Interviewer: The target is protein adenylyltransferase: MRTDTDIYDIIIRKRHEILSLAERRGAKNVRIFGSVARKEAGPDSDIDLLIDLDPDRSLLDLGGLAMDLSQLLDHPVDVVTEAGLRERIRARILSEARAL

The starting minibinder is: HPPTREELRRRLKLMREAYQEVEREHEEIVSELRELLAKLPQETRLILITEFARVLIGELEEAAAQGKTKEELVQVVLAVIQKYIDIIKGILA

Designer: All structures and effects here come from comparing computed models, not from measurements.

Interviewer: The first candidate changes the binder's Y to F at position 19 and I to K at 47. Y19 lies against target L60, G63, G64 and M67, hydrogen-bonding to the L60 and G64 backbone; I47 touches target A83. What's the predicted consequence for binding?

Designer: Decline. Both replacements keep the packing, but phenylalanine lacks the hydroxyl that makes those hydrogen bonds. That is the likely cost, though the lysine may contribute. The start remains the incumbent, our best design so far.

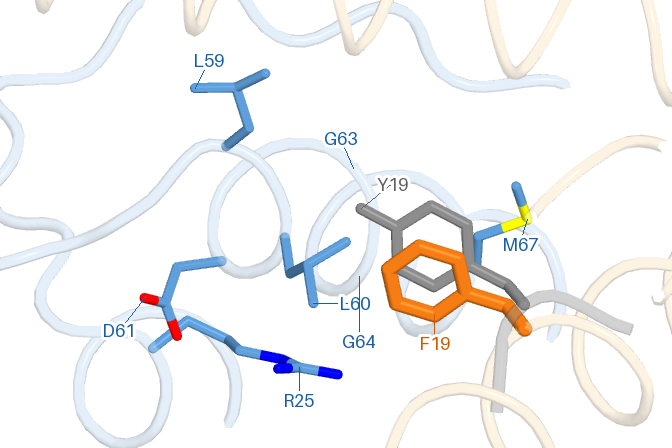
Y to F at position 19, old side chain gray and new orange, with target residues including L60, G63, G64 and M67 in blue. These views use one predicted model apiece and draw its polar contacts as dashes; some don't hold up in repeat predictions, and the text doesn't count them.

Interviewer: Binder L8 touches target P76, and binder R9 forms a salt bridge with target D74. What's the likely effect of L to A at position 8 with R to L at 9?

Designer: Likely a large loss in binding. A8 makes no lasting contact, L9 only grazes D74, and binder L12 loses target H75. Weakening neighbouring contacts together probably loosens this end of helix 1.

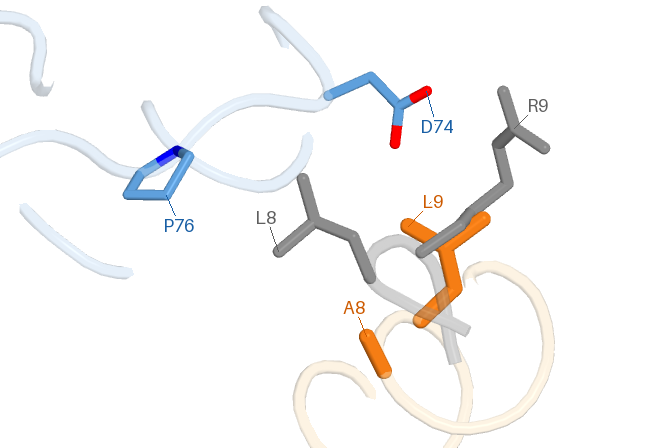
L to A at position 8 and R to L at 9, with target D74 and P76.

Interviewer: Take R to H at position 9, again replacing that salt bridge, and Q to L at 42, where glutamine scarcely reaches target P55. Would they be expected to raise or lower binding?

Designer: Raise it, most likely, so both carry forward. H9 hydrogen-bonds to target D74, L42 rests on the P55 ring, and binder L46 gains target A83. Keeping a polar partner for the aspartate while adding nonpolar packing may explain the gain.

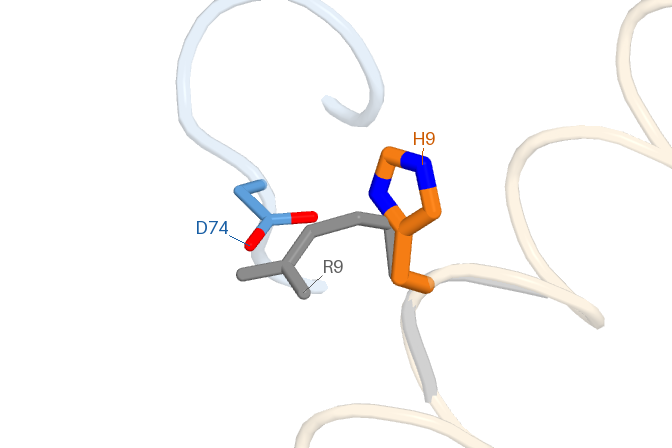
R to H at position 9, with target D74.

Interviewer: Binder L12 sits against target S70, D74 and H75, while binder R45 skims target P55. Does L to Y at position 12 with R to F at 45 cost us anything?

Designer: Yes, predicted binding falls sharply, and the binder sits differently. Y12 now hydrogen-bonds to target D61, and F45 brushes target G84. The ring may fit poorly in leucine's place, but either mutation could drive the shift.

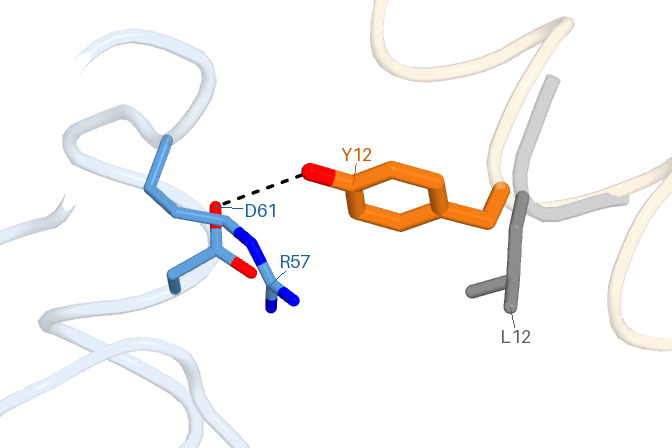
L to Y at position 12, with the old binder laid onto the new pose beside target R57 and D61.

Interviewer: Binder L37 contacts target L59, and binder E61 hardly meets target P76. True or false: L to A at position 37 with E to L at 61 would boost affinity.

Designer: True, predicted affinity goes up, making this the incumbent. L61 settles against P76, while A37 nearly lets go of L59. Binder K13 gains target Q71 and binder L46 adds a backbone hydrogen bond to target T81, although binder R5 loses its bonds to target D74. Proline's nonpolar ring plausibly suits leucine better than glutamate.

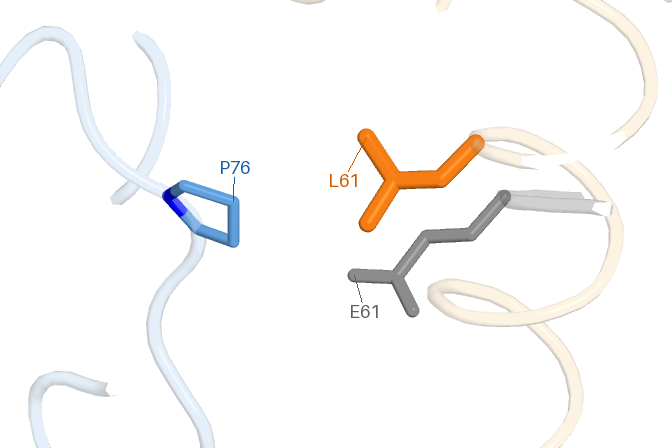
E to L at position 61, with target P76.

Interviewer: Next come I to V at position 57 and Y to R at 84. The isoleucine touches target A66 and M67, the tyrosine target L59. A verdict on the predicted change?

Designer: None. V57 keeps M67 but loses A66, and R84 still lies against L59, perhaps through its hydrocarbon stem. Enough packing seems to survive, and the incumbent stays.

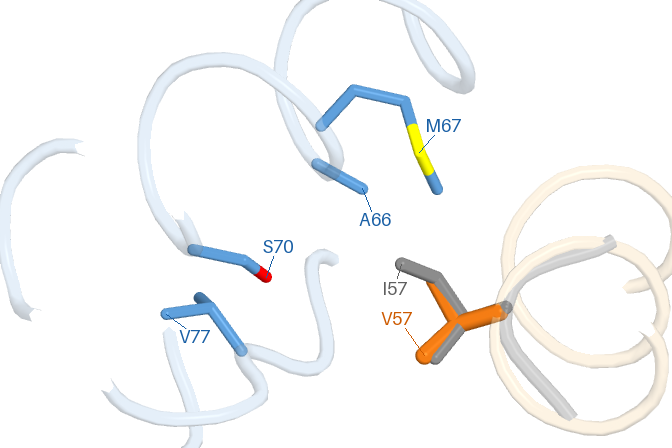
I to V at position 57, with target A66, M67, S70 and V77.

Interviewer: What's the likely effect of L to H at position 12 and L to F at 56? The first leucine contacts target S70, D74 and H75, the second target G63 and M67.

Designer: Likely a large loss. H12 only skims target S70, H75 and P76. F56 keeps its partners, but binder K13 and R16 lose packing along the target helix. Histidine may fill leucine's space poorly, or the bulkier F56 may nudge helix 1 away.

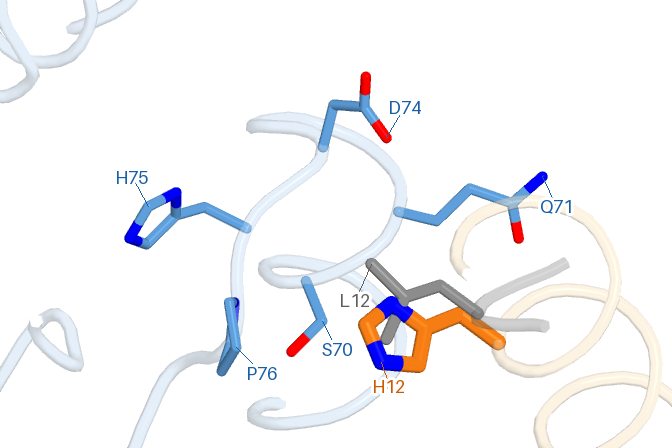
L to H at position 12, with target S70, D74, H75 and P76.

Interviewer: In the incumbent, R45 hydrogen-bonds to the backbone of target P55, and I49 touches target L53, S58, L59 and L62. Would R to K at position 45 with I to A at 49 raise or lower predicted binding?

Designer: Raise it, most likely, and both are kept. K45 bonds to the backbone of target P55 and R57. A49 retains only L59 and L62, while binder L46 and R54 gain packing against target T81 and D78, respectively. A smaller side chain may let helix 3 seat better, though the lysine could matter as much.

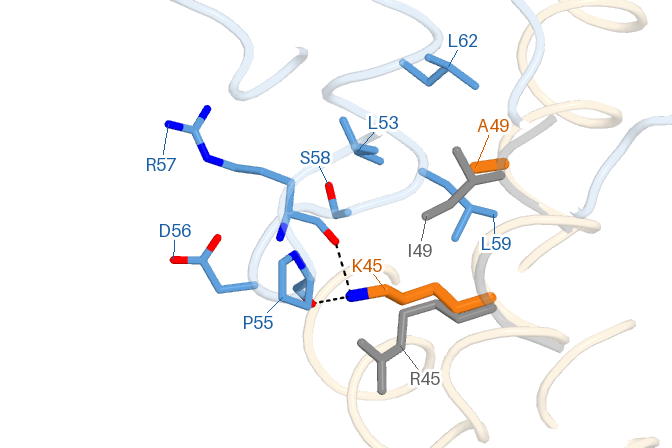
I to A at position 49 and R to K at 45, with target P55, R57, L59 and L62.

Interviewer: Binder L48 grazes target L59, and binder L56 covers target G63 and M67. Does L to M at position 48 with L to R at 56 cost anything?

Designer: Yes, predicted binding drops. M48 remains marginal. R56 keeps the packing and adds a hydrogen bond to the G63 backbone, but binder R54 loses its salt bridge to target D78, and binder Y84 leaves target L59. Putting a charge on this nonpolar patch probably costs more than the new bond returns.

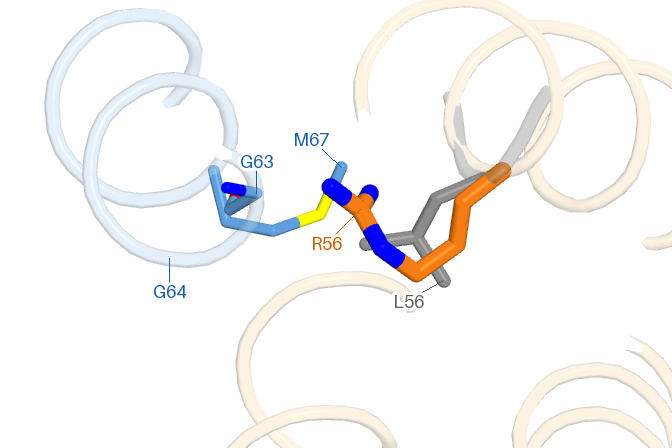
L to R at position 56, with target G63, G64 and M67.

Interviewer: Binder R16 lies along target M67, D68 and Q71, with a salt bridge to D68 and a hydrogen bond to Q71. Binder R34 just brushes target S58 and L60. True or false: R to K at position 16 with R to N at 34 would boost affinity.

Designer: False; predicted affinity stays level, so neither is adopted. K16, also long and positive, reproduces arginine's interactions, which probably explains the tie. N34 stays peripheral, and binder K13 slips off Q71.

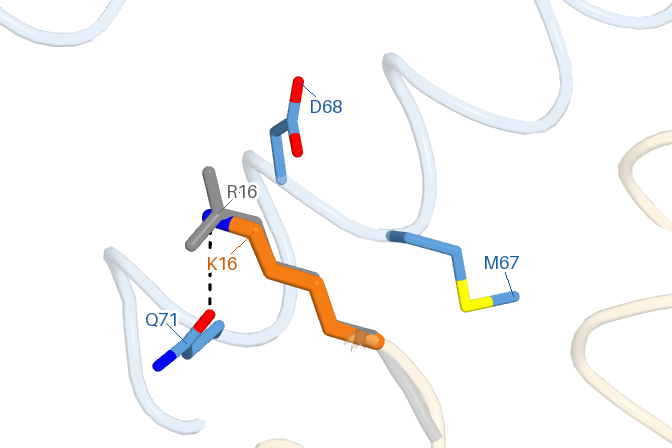
R to K at position 16, with target M67, D68 and Q71.

Interviewer: Now E to F at position 43 and R to P at 54. The glutamate scarcely reaches target A83; the arginine pairs with target D78. The prediction?

Designer: Decline. F43 gains packing against A83, but P54 loses the salt bridge and nearly all contact with D78. Binder L33 also loses target L59, and binder L46 its packing against target T81. Proline lacks a backbone amide hydrogen, so it may distort helix 3.

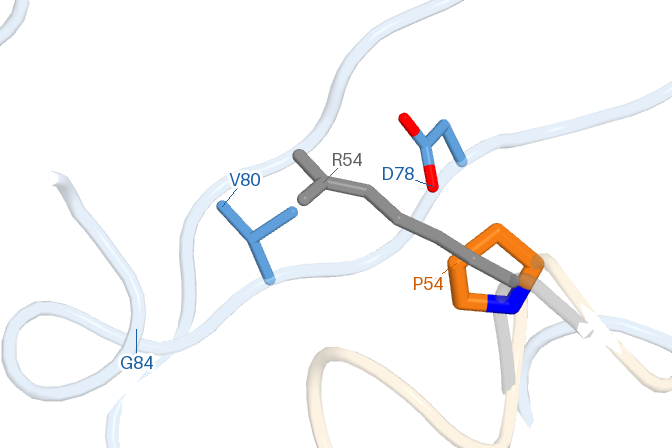
R to P at position 54, with target D78, V80 and G84.

Interviewer: Binder V30 touches target L60, and binder I47 target A83. What's the likely effect of V to L at position 30 with I to S at 47?

Designer: Likely no real change, so the incumbent stands. Both replacements keep their partners; binder R34 gains target L60, while binder L46 loses A83. Position 47 apparently doesn't need a large nonpolar side chain.

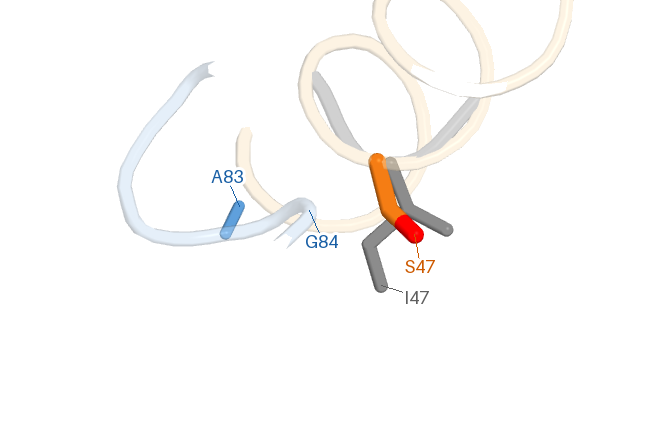
I to S at position 47, with target A83 and G84.

Interviewer: Binder H9 hydrogen-bonds to target D74, and binder R16 engages target M67, D68 and Q71. Would H to Y at position 9 with R to L at 16 raise or lower binding?

Designer: Neither; binding is predicted to stay about level, and the incumbent remains. Y9 rests against D74, and L16 against M67 and Q71, with their polar bonds gone. Those bonds may add little because water competes for the same groups.

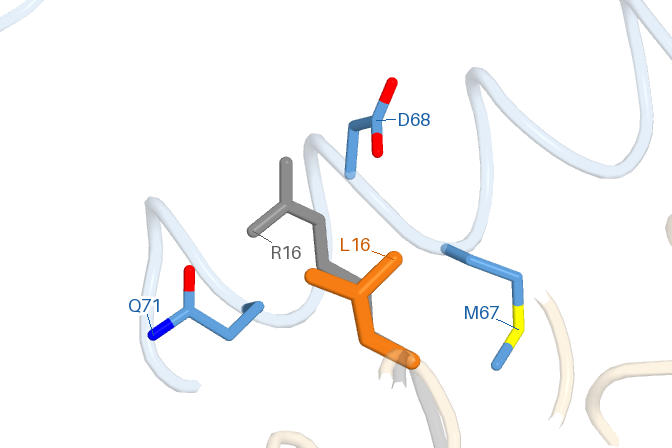
R to L at position 16, with target M67, D68 and Q71.

Interviewer: Binder L33 contacts target L59 and L60, while the binder's own L60 meets target M67. Does L to I at position 33 with L to A at 60 cost anything?

Designer: No cost; predicted binding holds, though neither carries forward. I33 keeps only target L60, and A60 hardly reaches M67. Other binder residues cover both patches, which may cushion the losses.

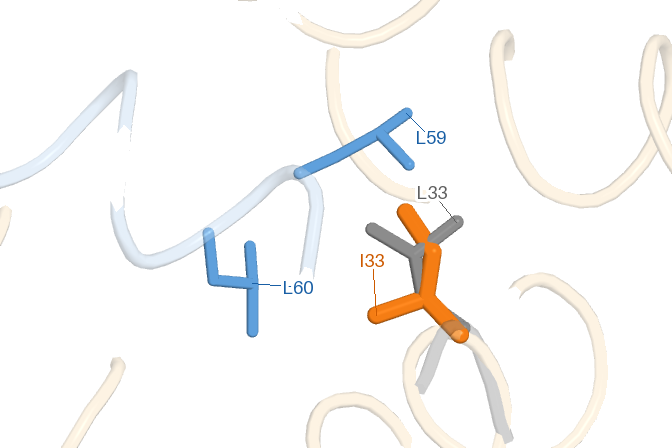
L to I at position 33, with target L59 and L60.

Interviewer: Binder L12 touches target S70, D74 and H75, and binder A49 target L59 and L62. True or false: L to Y at position 12 with A to M at 49 would boost affinity.

Designer: False; predicted affinity drops steeply. Y12 adds target Q71 and P76, and M49 adds target L53, R57 and S58. But binder Y19 loses target M67, binder T50 loses target G84, and binder L46 loses its backbone bond to target T81. The larger side chains may prop the interface apart.

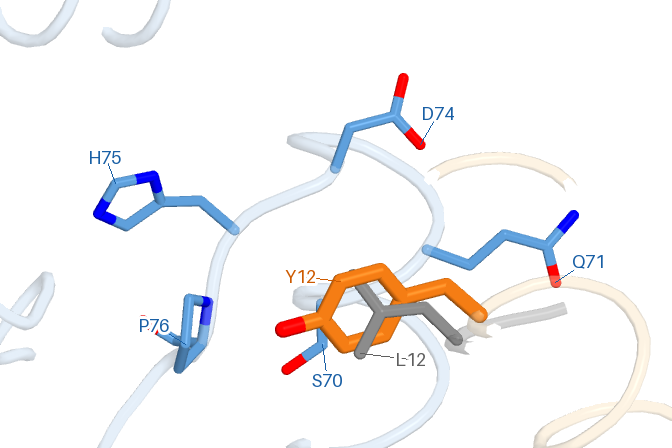
L to Y at position 12, with target S70, Q71, D74, H75 and P76.

Interviewer: Consider L to V at position 12, against those same partners, with R to Y at 54, replacing the salt bridge to target D78. A verdict on the predicted change?

Designer: None. V12 contacts target S70, Q71 and D74, Y54 leans on D78, and binder R34 gains a salt bridge to target D61. Valine seems to fit where rings don't. The D78 bridge looks dispensable or replaceable, suggesting that proline's difficulty at 54 lies in the backbone.

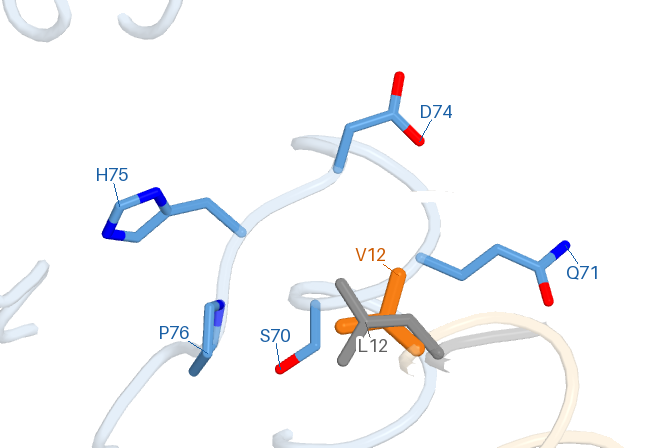
L to V at position 12, with target S70, Q71, D74, H75 and P76.

Interviewer: Which candidate is best overall?

Designer: The incumbent, predicted to bind far better than the start. It carries R to H at position 9, L to A at 37, Q to L at 42, R to K at 45, I to A at 49 and E to L at 61.

Its sequence is: HPPTREELHRRLKLMREAYQEVEREHEEIVSELRELAAKLPLETKLILATEFARVLIGELLEAAAQGKTKEELVQVVLAVIQKYIDIIKGILA

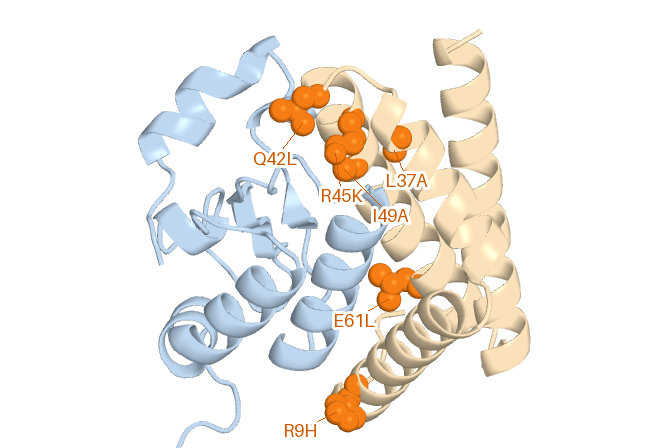
The final complex, target pale blue and binder pale orange, with side chains that differ from the start as orange spheres.

Interviewer: What does this target want from a binder?

Designer: The mutations come in pairs, so individual preferences are inferences. The predictions favor nonpolar cover over target L59, L60, L62, G63 and M67, supplied by binder residues including L33, F52, L56 and I57, with a small alanine at 49. They also favor leucines at binder 42 and 61 against target P55 and P76, and a branched aliphatic residue at binder 12.

Around that packing, the favored design hydrogen-bonds to the target backbone through its Y19, K45 and T50. Its H9 bonds to target D74, though tyrosine is tolerated there, and the salt bridges from binder 16 and 54 appear negotiable. On the binder, the predictions argue against rings at 12, bulk at 49, arginine or phenylalanine at 56, proline at 54, losing the hydroxyl at 19, and stripping the contacts at 8 and 9 together.